Client: The target is a bacterial YgiT-type zinc finger protein, with this sequence: MIRHCNICKTGELKPGLTHVTLNRKSAIIIIKDVPAEICDNCGEFYLDEPRTEAVLAIAENASRSGSEVEIKRFQAA

The starting binder is this nanobody: QLQLVESGGGLVQAGGSMRLSCAASRNIEFLLMGWHRQAPGKQRELVAKIQDDGTDYADSVKGRFTISRDNTKNTVYLQMNSLKVEDTAVYYCAAGLSDGNILYWGQGTQVTVSS

Folding the sequences together gives this model.
Amino acid sequence: MIRHCNICKTGELKPGLTHVTLNRKSAIIIIKDVPAEICDNCGEFYLDEPRTEAVLAIAENASRSGSEVEIKRFQAA
Amino acid sequence: QLQLVESGGGLVQAGGSMRLSCAASRNIEFLLMGWHRQAPGKQRELVAKIQDDGTDYADSVKGRFTISRDNTKNTVYLQMNSLKVEDTAVYYCAAGLSDGNILYWGQGTQVTVSS
């Protein structure tokens, strides 16, 4: 089944890898190579629930380190 | 898994005020949080959203509703002032990484505005 992008309403969602940038006021966390569905028209990415939970866990752990910028690679177990 | 629980709904007279709360089961500081509503016979619509300190509102509620959050309590609020009968709906708390990527929804809380 073809899934269409919720943002542009035109593109089709295709599997790929994306980097996810998570911000808080004092820190930027970039998580590379996250499996996602990506709109082939506008580039919006979509994560399933397990990937979203993993991304959030990585970001929370990184924010505890006190660094202002961290770049992490996503590691699916 | 992130769980969202809304509270604060009920019956209120037109012109009145009400505050909704959404308690999250984990840290929400990296998430886009929002309130949506669905009136009988209508589609669910965005009411307000907050990501970092940025907020945005539906035109129908601008100047009357205020979204805010307390990251230390993992809670999002919707302060609703100058309520109108047309604000009657079930209000849902929502969370995700972006506007197009909303993955978590609460069960909803009923707000009924009587004339």

Consultant: Every structure discussed here is a computed model of binder and target together, so the binding outcomes are predictions rather than measurements.

Client: Numbering sequentially along each chain, might the binder's Phe30→Trp, Gln51→Asp, Gly100→Asn mutant be expected to bind more poorly?

Consultant: No; predicted binding is similar, so the starting design remains our reference, the best so far, on which each mutant is built. In CDR1, Trp30 covers much the same patch as phenylalanine, including target Leu22, Ile29 and Ala59. Asp51 in CDR2 finds no lasting partner. In CDR3, Asn100 exchanges glycine's backbone hydrogen bond to target Asn6 for a bond to target Glu44. Binder Arg26 loses its salt bridge to target Glu60, so gains and losses may cancel.

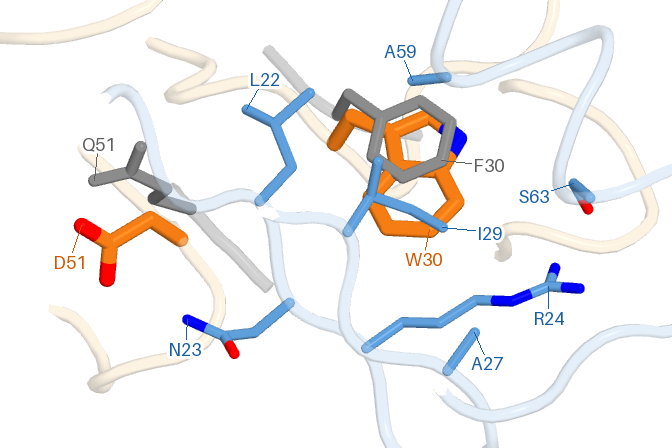
Phe30→Trp and Gln51→Asp near target Leu22, Arg24, Ile29 and Ala59, with old side chains gray, new ones orange and target residues blue. In every panel, a dashed line is a polar contact in that particular model; some don't hold up in repeat predictions, and the text doesn't count them.

Client: Is binding impaired by Glu29→Trp with Asn101→Ile?

Consultant: Yes, it is predicted to be impaired. In the reference, binder Glu29 forms a salt bridge with target Arg24, and binder Asn101 rests against target Tyr46. Hydrophobic replacements may suit these sites poorly, but the mutant cannot be placed reliably, so its contacts are unknown.

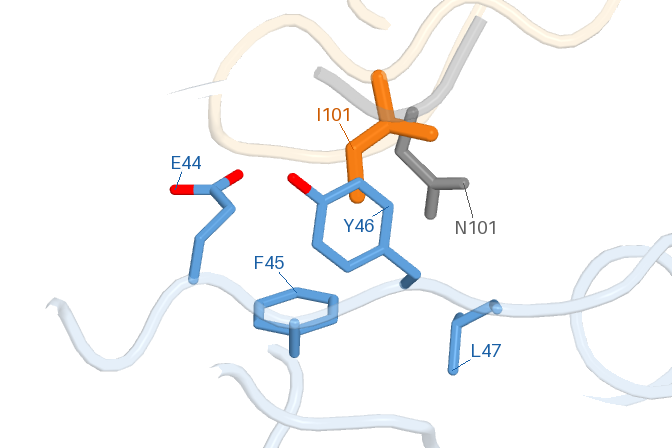
Asn101→Ile beside target Glu44, Phe45, Tyr46 and Leu47.

Client: What would you expect from Phe30→Tyr with Leu103→Lys?

Consultant: Expect roughly unchanged binding, so the reference stays. Tyr30 keeps an aromatic ring against target Leu22, Ile29 and Ala59. In CDR3, Lys103 gives up leucine's packing against target Thr52 and hydrogen-bonds to the backbone of target Leu47, apparently an even trade overall.

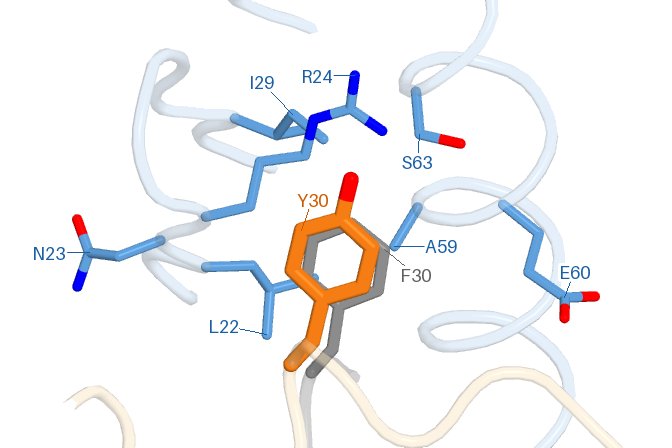
Phe30→Tyr among target Leu22, Arg24, Ile29 and Ala59.

Client: Might Gly100→Asn with Leu103→Val be expected to weaken binding?

Consultant: No; this mutant is predicted to bind better and becomes the reference. Asn100 replaces the backbone bond to target Asn6 with packing against target Ile7 and a hydrogen bond to target Glu44. Val103 retains target Thr52 and also meets target Glu49, while binder Asn101 gains a bond to the backbone of target Leu47. Together, the substitutions may seat CDR3 more snugly.

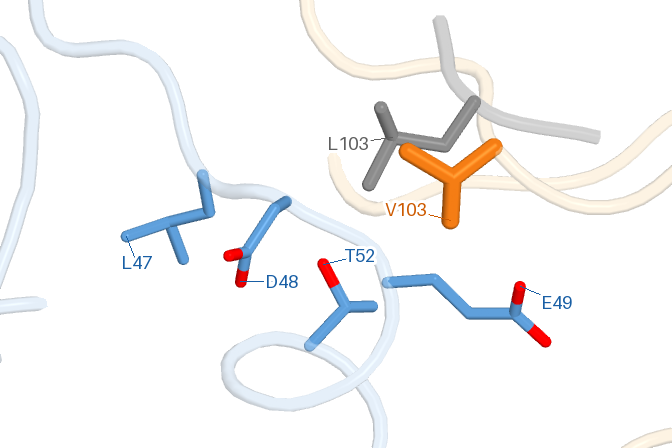
Leu103→Val near target Leu47, Glu49 and Thr52.

Client: Is binding impaired by Asp52→Glu, Asp53→Leu and Tyr104→Val?

Consultant: Yes, the prediction is for impaired binding. Binder Glu52 and Leu53 extend CDR2's contacts around target Asn23. However, Tyr104 in CDR3 lies against target Glu49 and Thr52 and hydrogen-bonds to target Glu53, whereas valine only grazes Glu49. Losing the ring and hydroxyl probably outweighs the additions.

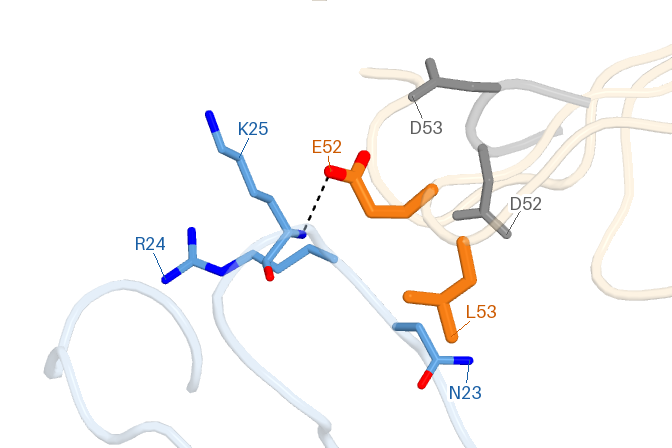
Asp52→Glu and Asp53→Leu beside target Asn23, Arg24 and Lys25.

Client: What would you expect if the binder carried Gly54→Arg, Asp99→Glu and Asn100→Gly?

Consultant: Expect about the same binding, leaving the reference as it is. Arg54 in CDR2 makes no stable contact, and Glu99 only brushes target Ile7. Gly100 loses asparagine's packing but still bonds to target Glu44, now through its backbone. The asparagine side chain therefore seems dispensable, at least in this combination.

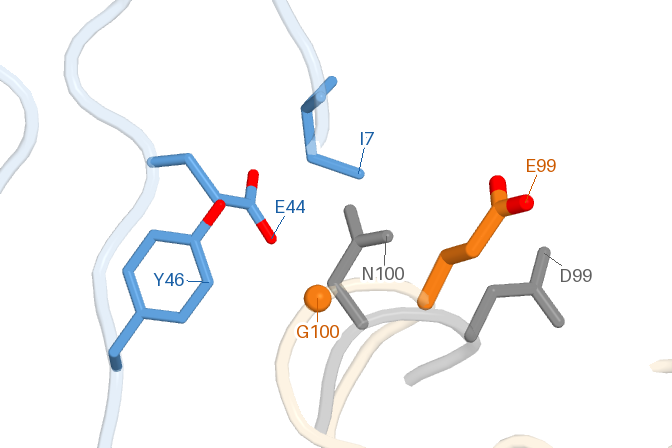
Asn100→Gly and Asp99→Glu near target Ile7, Glu44 and Tyr46.

Client: Might the Phe30→Trp, Leu97→Ile, Tyr104→Arg mutant bind more poorly?

Consultant: Yes, poorer binding is expected. Trp30 keeps its patch, but Ile97 in CDR3 leaves target Thr52 and Leu56 for target Leu22 and Phe45. Arg104 forms a salt bridge with target Glu49 at the cost of tyrosine's packing and its bond to target Glu53. Matching a charge may not repay the loss of a fitted ring, though no substitution is isolated here.

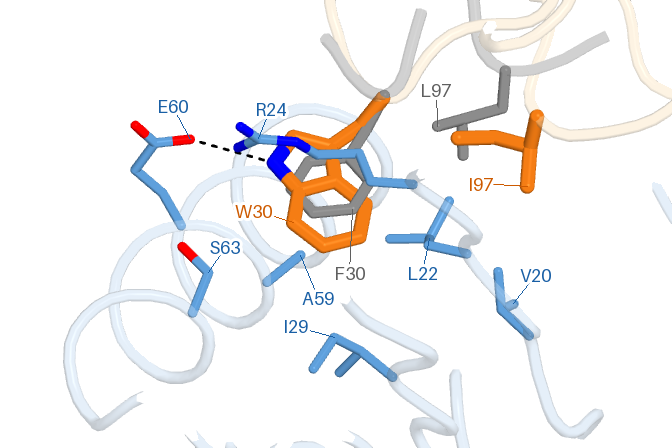
Phe30→Trp and Leu97→Ile with target Leu22, Arg24, Ile29 and Glu60.

Client: Is binding impaired by Arg26→Asn, Leu31→Asn and Val103→Thr?

Consultant: Yes, impaired, according to the prediction. There is no dependable model of the new contacts. In the reference, binder Arg26 pairs with target Glu53, Leu31 touches target Leu56, and Val103 sits against target Glu49 and Thr52. Small polar replacements plausibly loosen the hold on this helical surface.

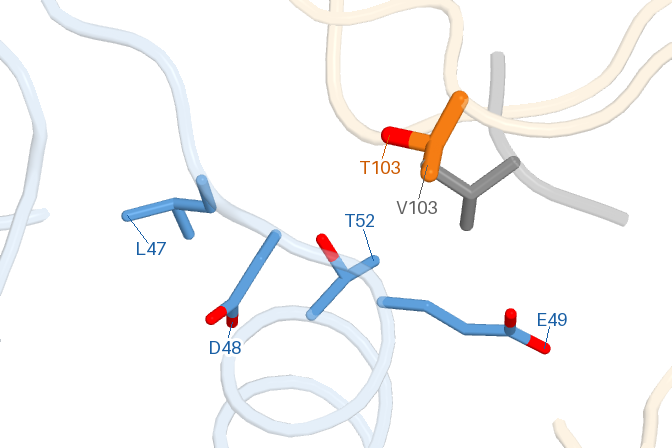
Val103→Thr near target Leu47, Glu49 and Thr52.

Client: What would you expect from Arg26→Lys with Tyr104→Glu?

Consultant: Expect much weaker binding, most likely. Both original residues engage target Glu53. Lysine keeps the positive charge, but glutamate removes the ring and would bring a negative charge toward target Glu49 and Glu53. Repulsion is a reasonable inference, although the mutant's placement is too uncertain to confirm it.

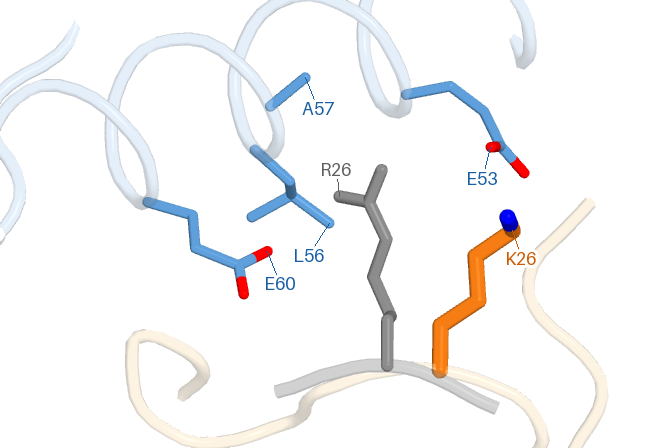
Arg26→Lys beside target Glu53, Leu56 and Glu60.

Client: Might the Phe30→Gln, Asn100→Tyr mutant bind more poorly?

Consultant: Yes, poorer binding is expected. Glutamine would put a polar amide where phenylalanine covers target Leu22, Ile29 and Ala59, and bulky tyrosine might disturb asparagine's site by target Ile7 and Glu44. Either could contribute, and no trustworthy arrangement emerges to distinguish them.

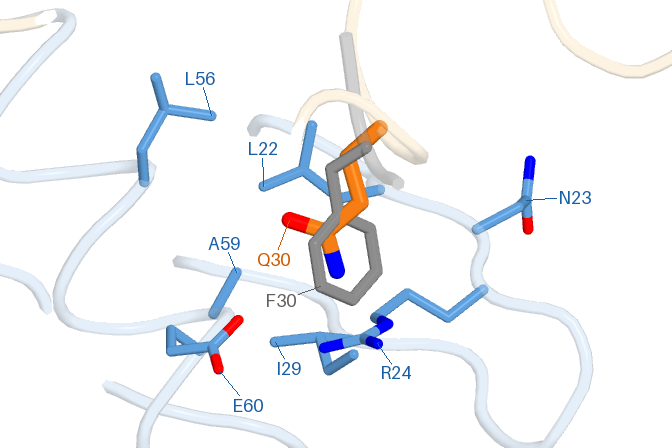
Phe30→Gln among target Leu22, Arg24, Ile29 and Ala59.

Client: Is binding impaired by Leu31→Phe with Leu97→Ile?

Consultant: Yes, modelled binding is impaired. Both positions still touch target Leu56, while Ile97 swaps target Thr52 for Leu47. Elsewhere, binder Tyr104 loses Thr52 too, and the binder's framework Leu2 loses its backbone bond to target Glu53. Hydrophobicity is preserved, so altered shape may be unsettling the neighbours.

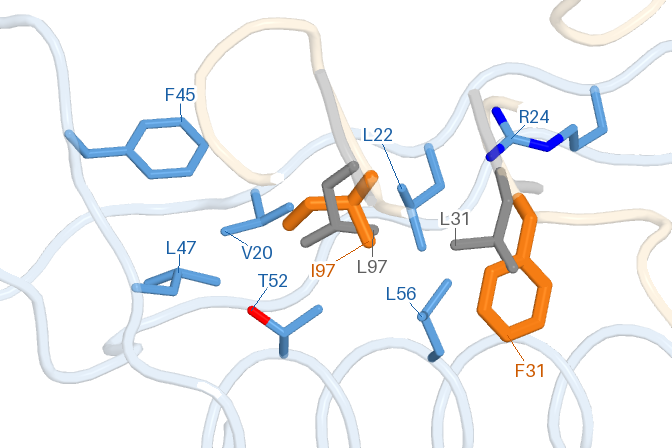
Leu97→Ile and Leu31→Phe near target Leu47, Thr52 and Leu56.

Client: What would you expect from Phe30→Leu with Tyr104→Gln?

Consultant: Expect weaker binding, probably. The binder gives up one ring against target Leu22 and Ile29, and another against target Glu49 and Thr52. Leucine is still hydrophobic and glutamine can still hydrogen-bond, but neither offers a broad aromatic face. That explanation is tentative because the new complex is poorly defined.

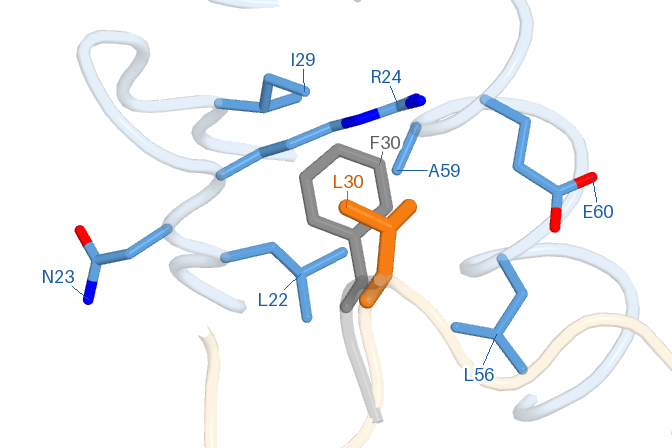
Phe30→Leu among target Leu22, Arg24, Ile29 and Ala59.

Client: Might the Gln51→Trp, Tyr104→Met mutant be expected to bind more poorly?

Consultant: Yes, poorer binding is predicted. Binder position 51 has no persistent contact before or after. Met104 merely skims target Glu49, losing tyrosine's contacts with target Thr52 and Glu53, and binder Asn101 loses its bond to target Leu47. A flexible hydrophobic chain seems a poor stand-in for tyrosine.

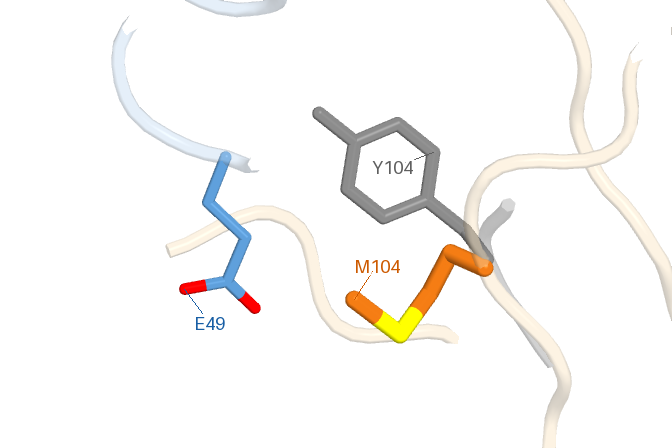
Tyr104→Met beside target Glu49, with the old binder superimposed on the new pose.

Client: Is binding impaired by Asp53→His with Asn101→Phe?

Consultant: Yes, it is predicted to suffer. Binder Asp53 hardly reaches target Lys25, whereas binder Asn101 hydrogen-bonds to the backbone of target Phe45 and Leu47. A phenyl ring cannot make such bonds, so position 101 is the likelier cause, although the mutant's own contacts remain unresolved.

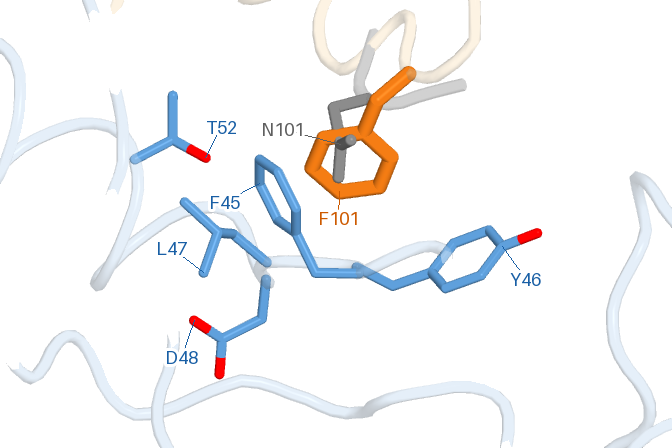
Asn101→Phe beside target Phe45, Tyr46 and Leu47.

Client: What would you expect if Asn101→Asp and Tyr104→Arg were applied?

Consultant: Expect weaker binding, in all likelihood. The model settles on no clear placement, so I can only reason from the reference. Aspartate resembles asparagine in shape but lacks the amide that can donate a hydrogen bond to the target backbone. Arginine removes the ring lying against target Glu49 and Thr52.

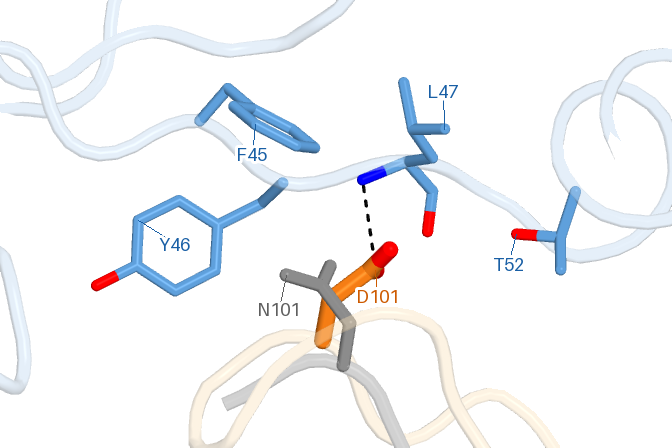
Asn101→Asp near target Phe45, Tyr46, Leu47 and Thr52.

Client: Might the Phe30→Trp, Leu31→Tyr, Asp53→Glu mutant bind more poorly?

Consultant: Yes, poorer binding is expected. Trp30 gains a backbone bond to target Arg24 but loses target Leu22. Tyr31 stays on target Leu56, and the binder's new Glu53 has no regular partner. Binder Leu97 and Tyr104 both lose target Thr52, suggesting that the bulkier CDR1 disturbs CDR3's fit.

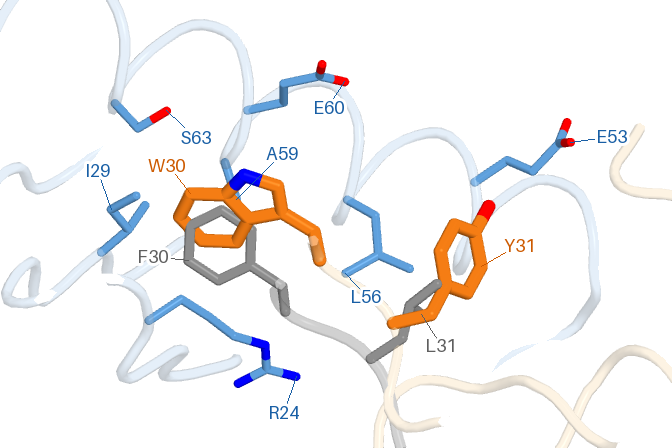
Phe30→Trp and Leu31→Tyr near target Arg24, Ile29, Leu56 and Ala59.

Client: Is binding impaired by Leu97→Val with Ser98→Asn?

Consultant: Not at all; predicted binding is enhanced, and this becomes the reference. Val97 meets target Leu22 instead of Thr52 and Leu56. Asn98 lightly touches target Glu44 and Phe45, where serine has no lasting contact. Binder Asn101 adds packing against target Phe45, and binder Asp52 bonds to the backbone of target Lys25. The smaller valine may let the loops settle, though these contacts explain the gain only partly.

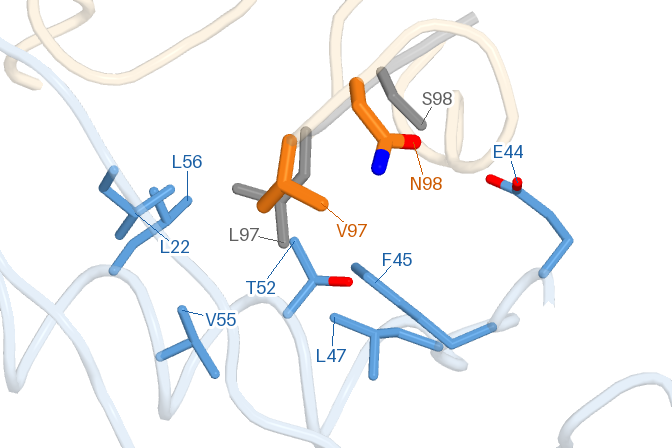
Leu97→Val and Ser98→Asn with target Leu22, Glu44, Phe45 and Leu56.

Client: What would you expect from Phe30→Trp, Gln51→Asp and Gly54→Asp?

Consultant: Expect stronger binding, probably, making this the reference. Trp30 keeps the hydrophobic patch and extends to target Ala27. Asp51 forms a salt bridge with target Arg24 as binder Glu29 gives one up, and the backbones of binder residues 29 to 31 also bond to that arginine. This seems to outweigh the like charge of binder Arg69 nearby. Asp54 makes no steady contact. Trp30 and Asp51 bring no predicted gain in the first mutant, so the benefit may depend on Asp54 or the reshaped CDR3.

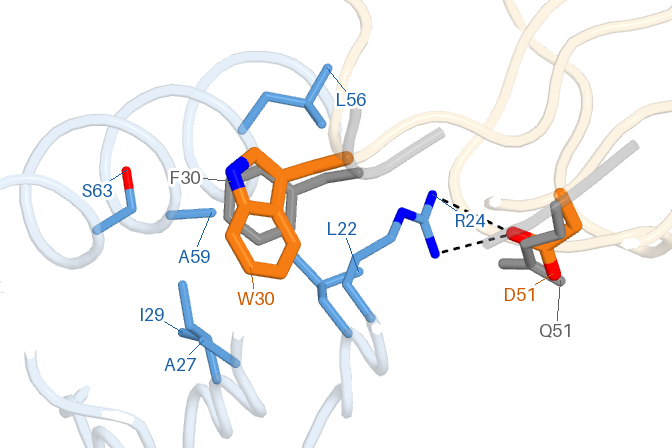
Phe30→Trp and Gln51→Asp with target Leu22, Arg24, Ala27 and Ile29.

Client: Which design is best overall?

Consultant: That last mutant, which carries Phe30→Trp, Gln51→Asp, Gly54→Asp, Leu97→Val, Ser98→Asn, Gly100→Asn and Leu103→Val. It is predicted to bind far better than the start, with moderate confidence in the modelled interface. Its sequence is: QLQLVESGGGLVQAGGSMRLSCAASRNIEWLLMGWHRQAPGKQRELVAKIDDDDTDYADSVKGRFTISRDNTKNTVYLQMNSLKVEDTAVYYCAAGVNDNNIVYWGQGTQVTVSS

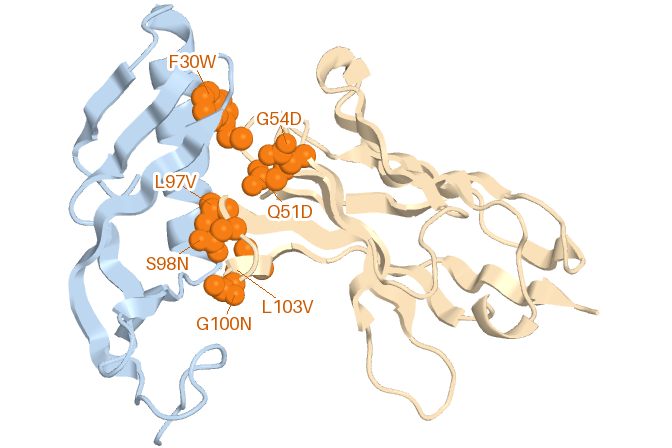
The whole final complex, with the target pale blue, the binder pale orange and side chains that differ from the start as orange spheres.

Client: What does this target want from a binder?

Consultant: The predictions favor an aromatic residue at binder position 30, over target Leu22, Ile29 and Ala59, and tyrosine at 104, against target Glu49, Thr52 and Glu53. They favor asparagine at 101 for bonding to the backbone of target Phe45 and Leu47, and a hydrogen bond from position 100 to target Glu44. Modest hydrophobic side chains complete the packing: leucine at 31 and valine at 97 and 103. For charge, they favor binder Arg26 facing target Glu53 and Glu60, and an acidic CDR2 facing target Arg24 and Lys25.

They disfavor replacing binder Tyr104, especially with an acid, removing the ring at 30 or the amide at 101, and putting a large aromatic at 31. Because every mutant combines substitutions, each of these preferences is an inference that may depend on the neighbouring residues.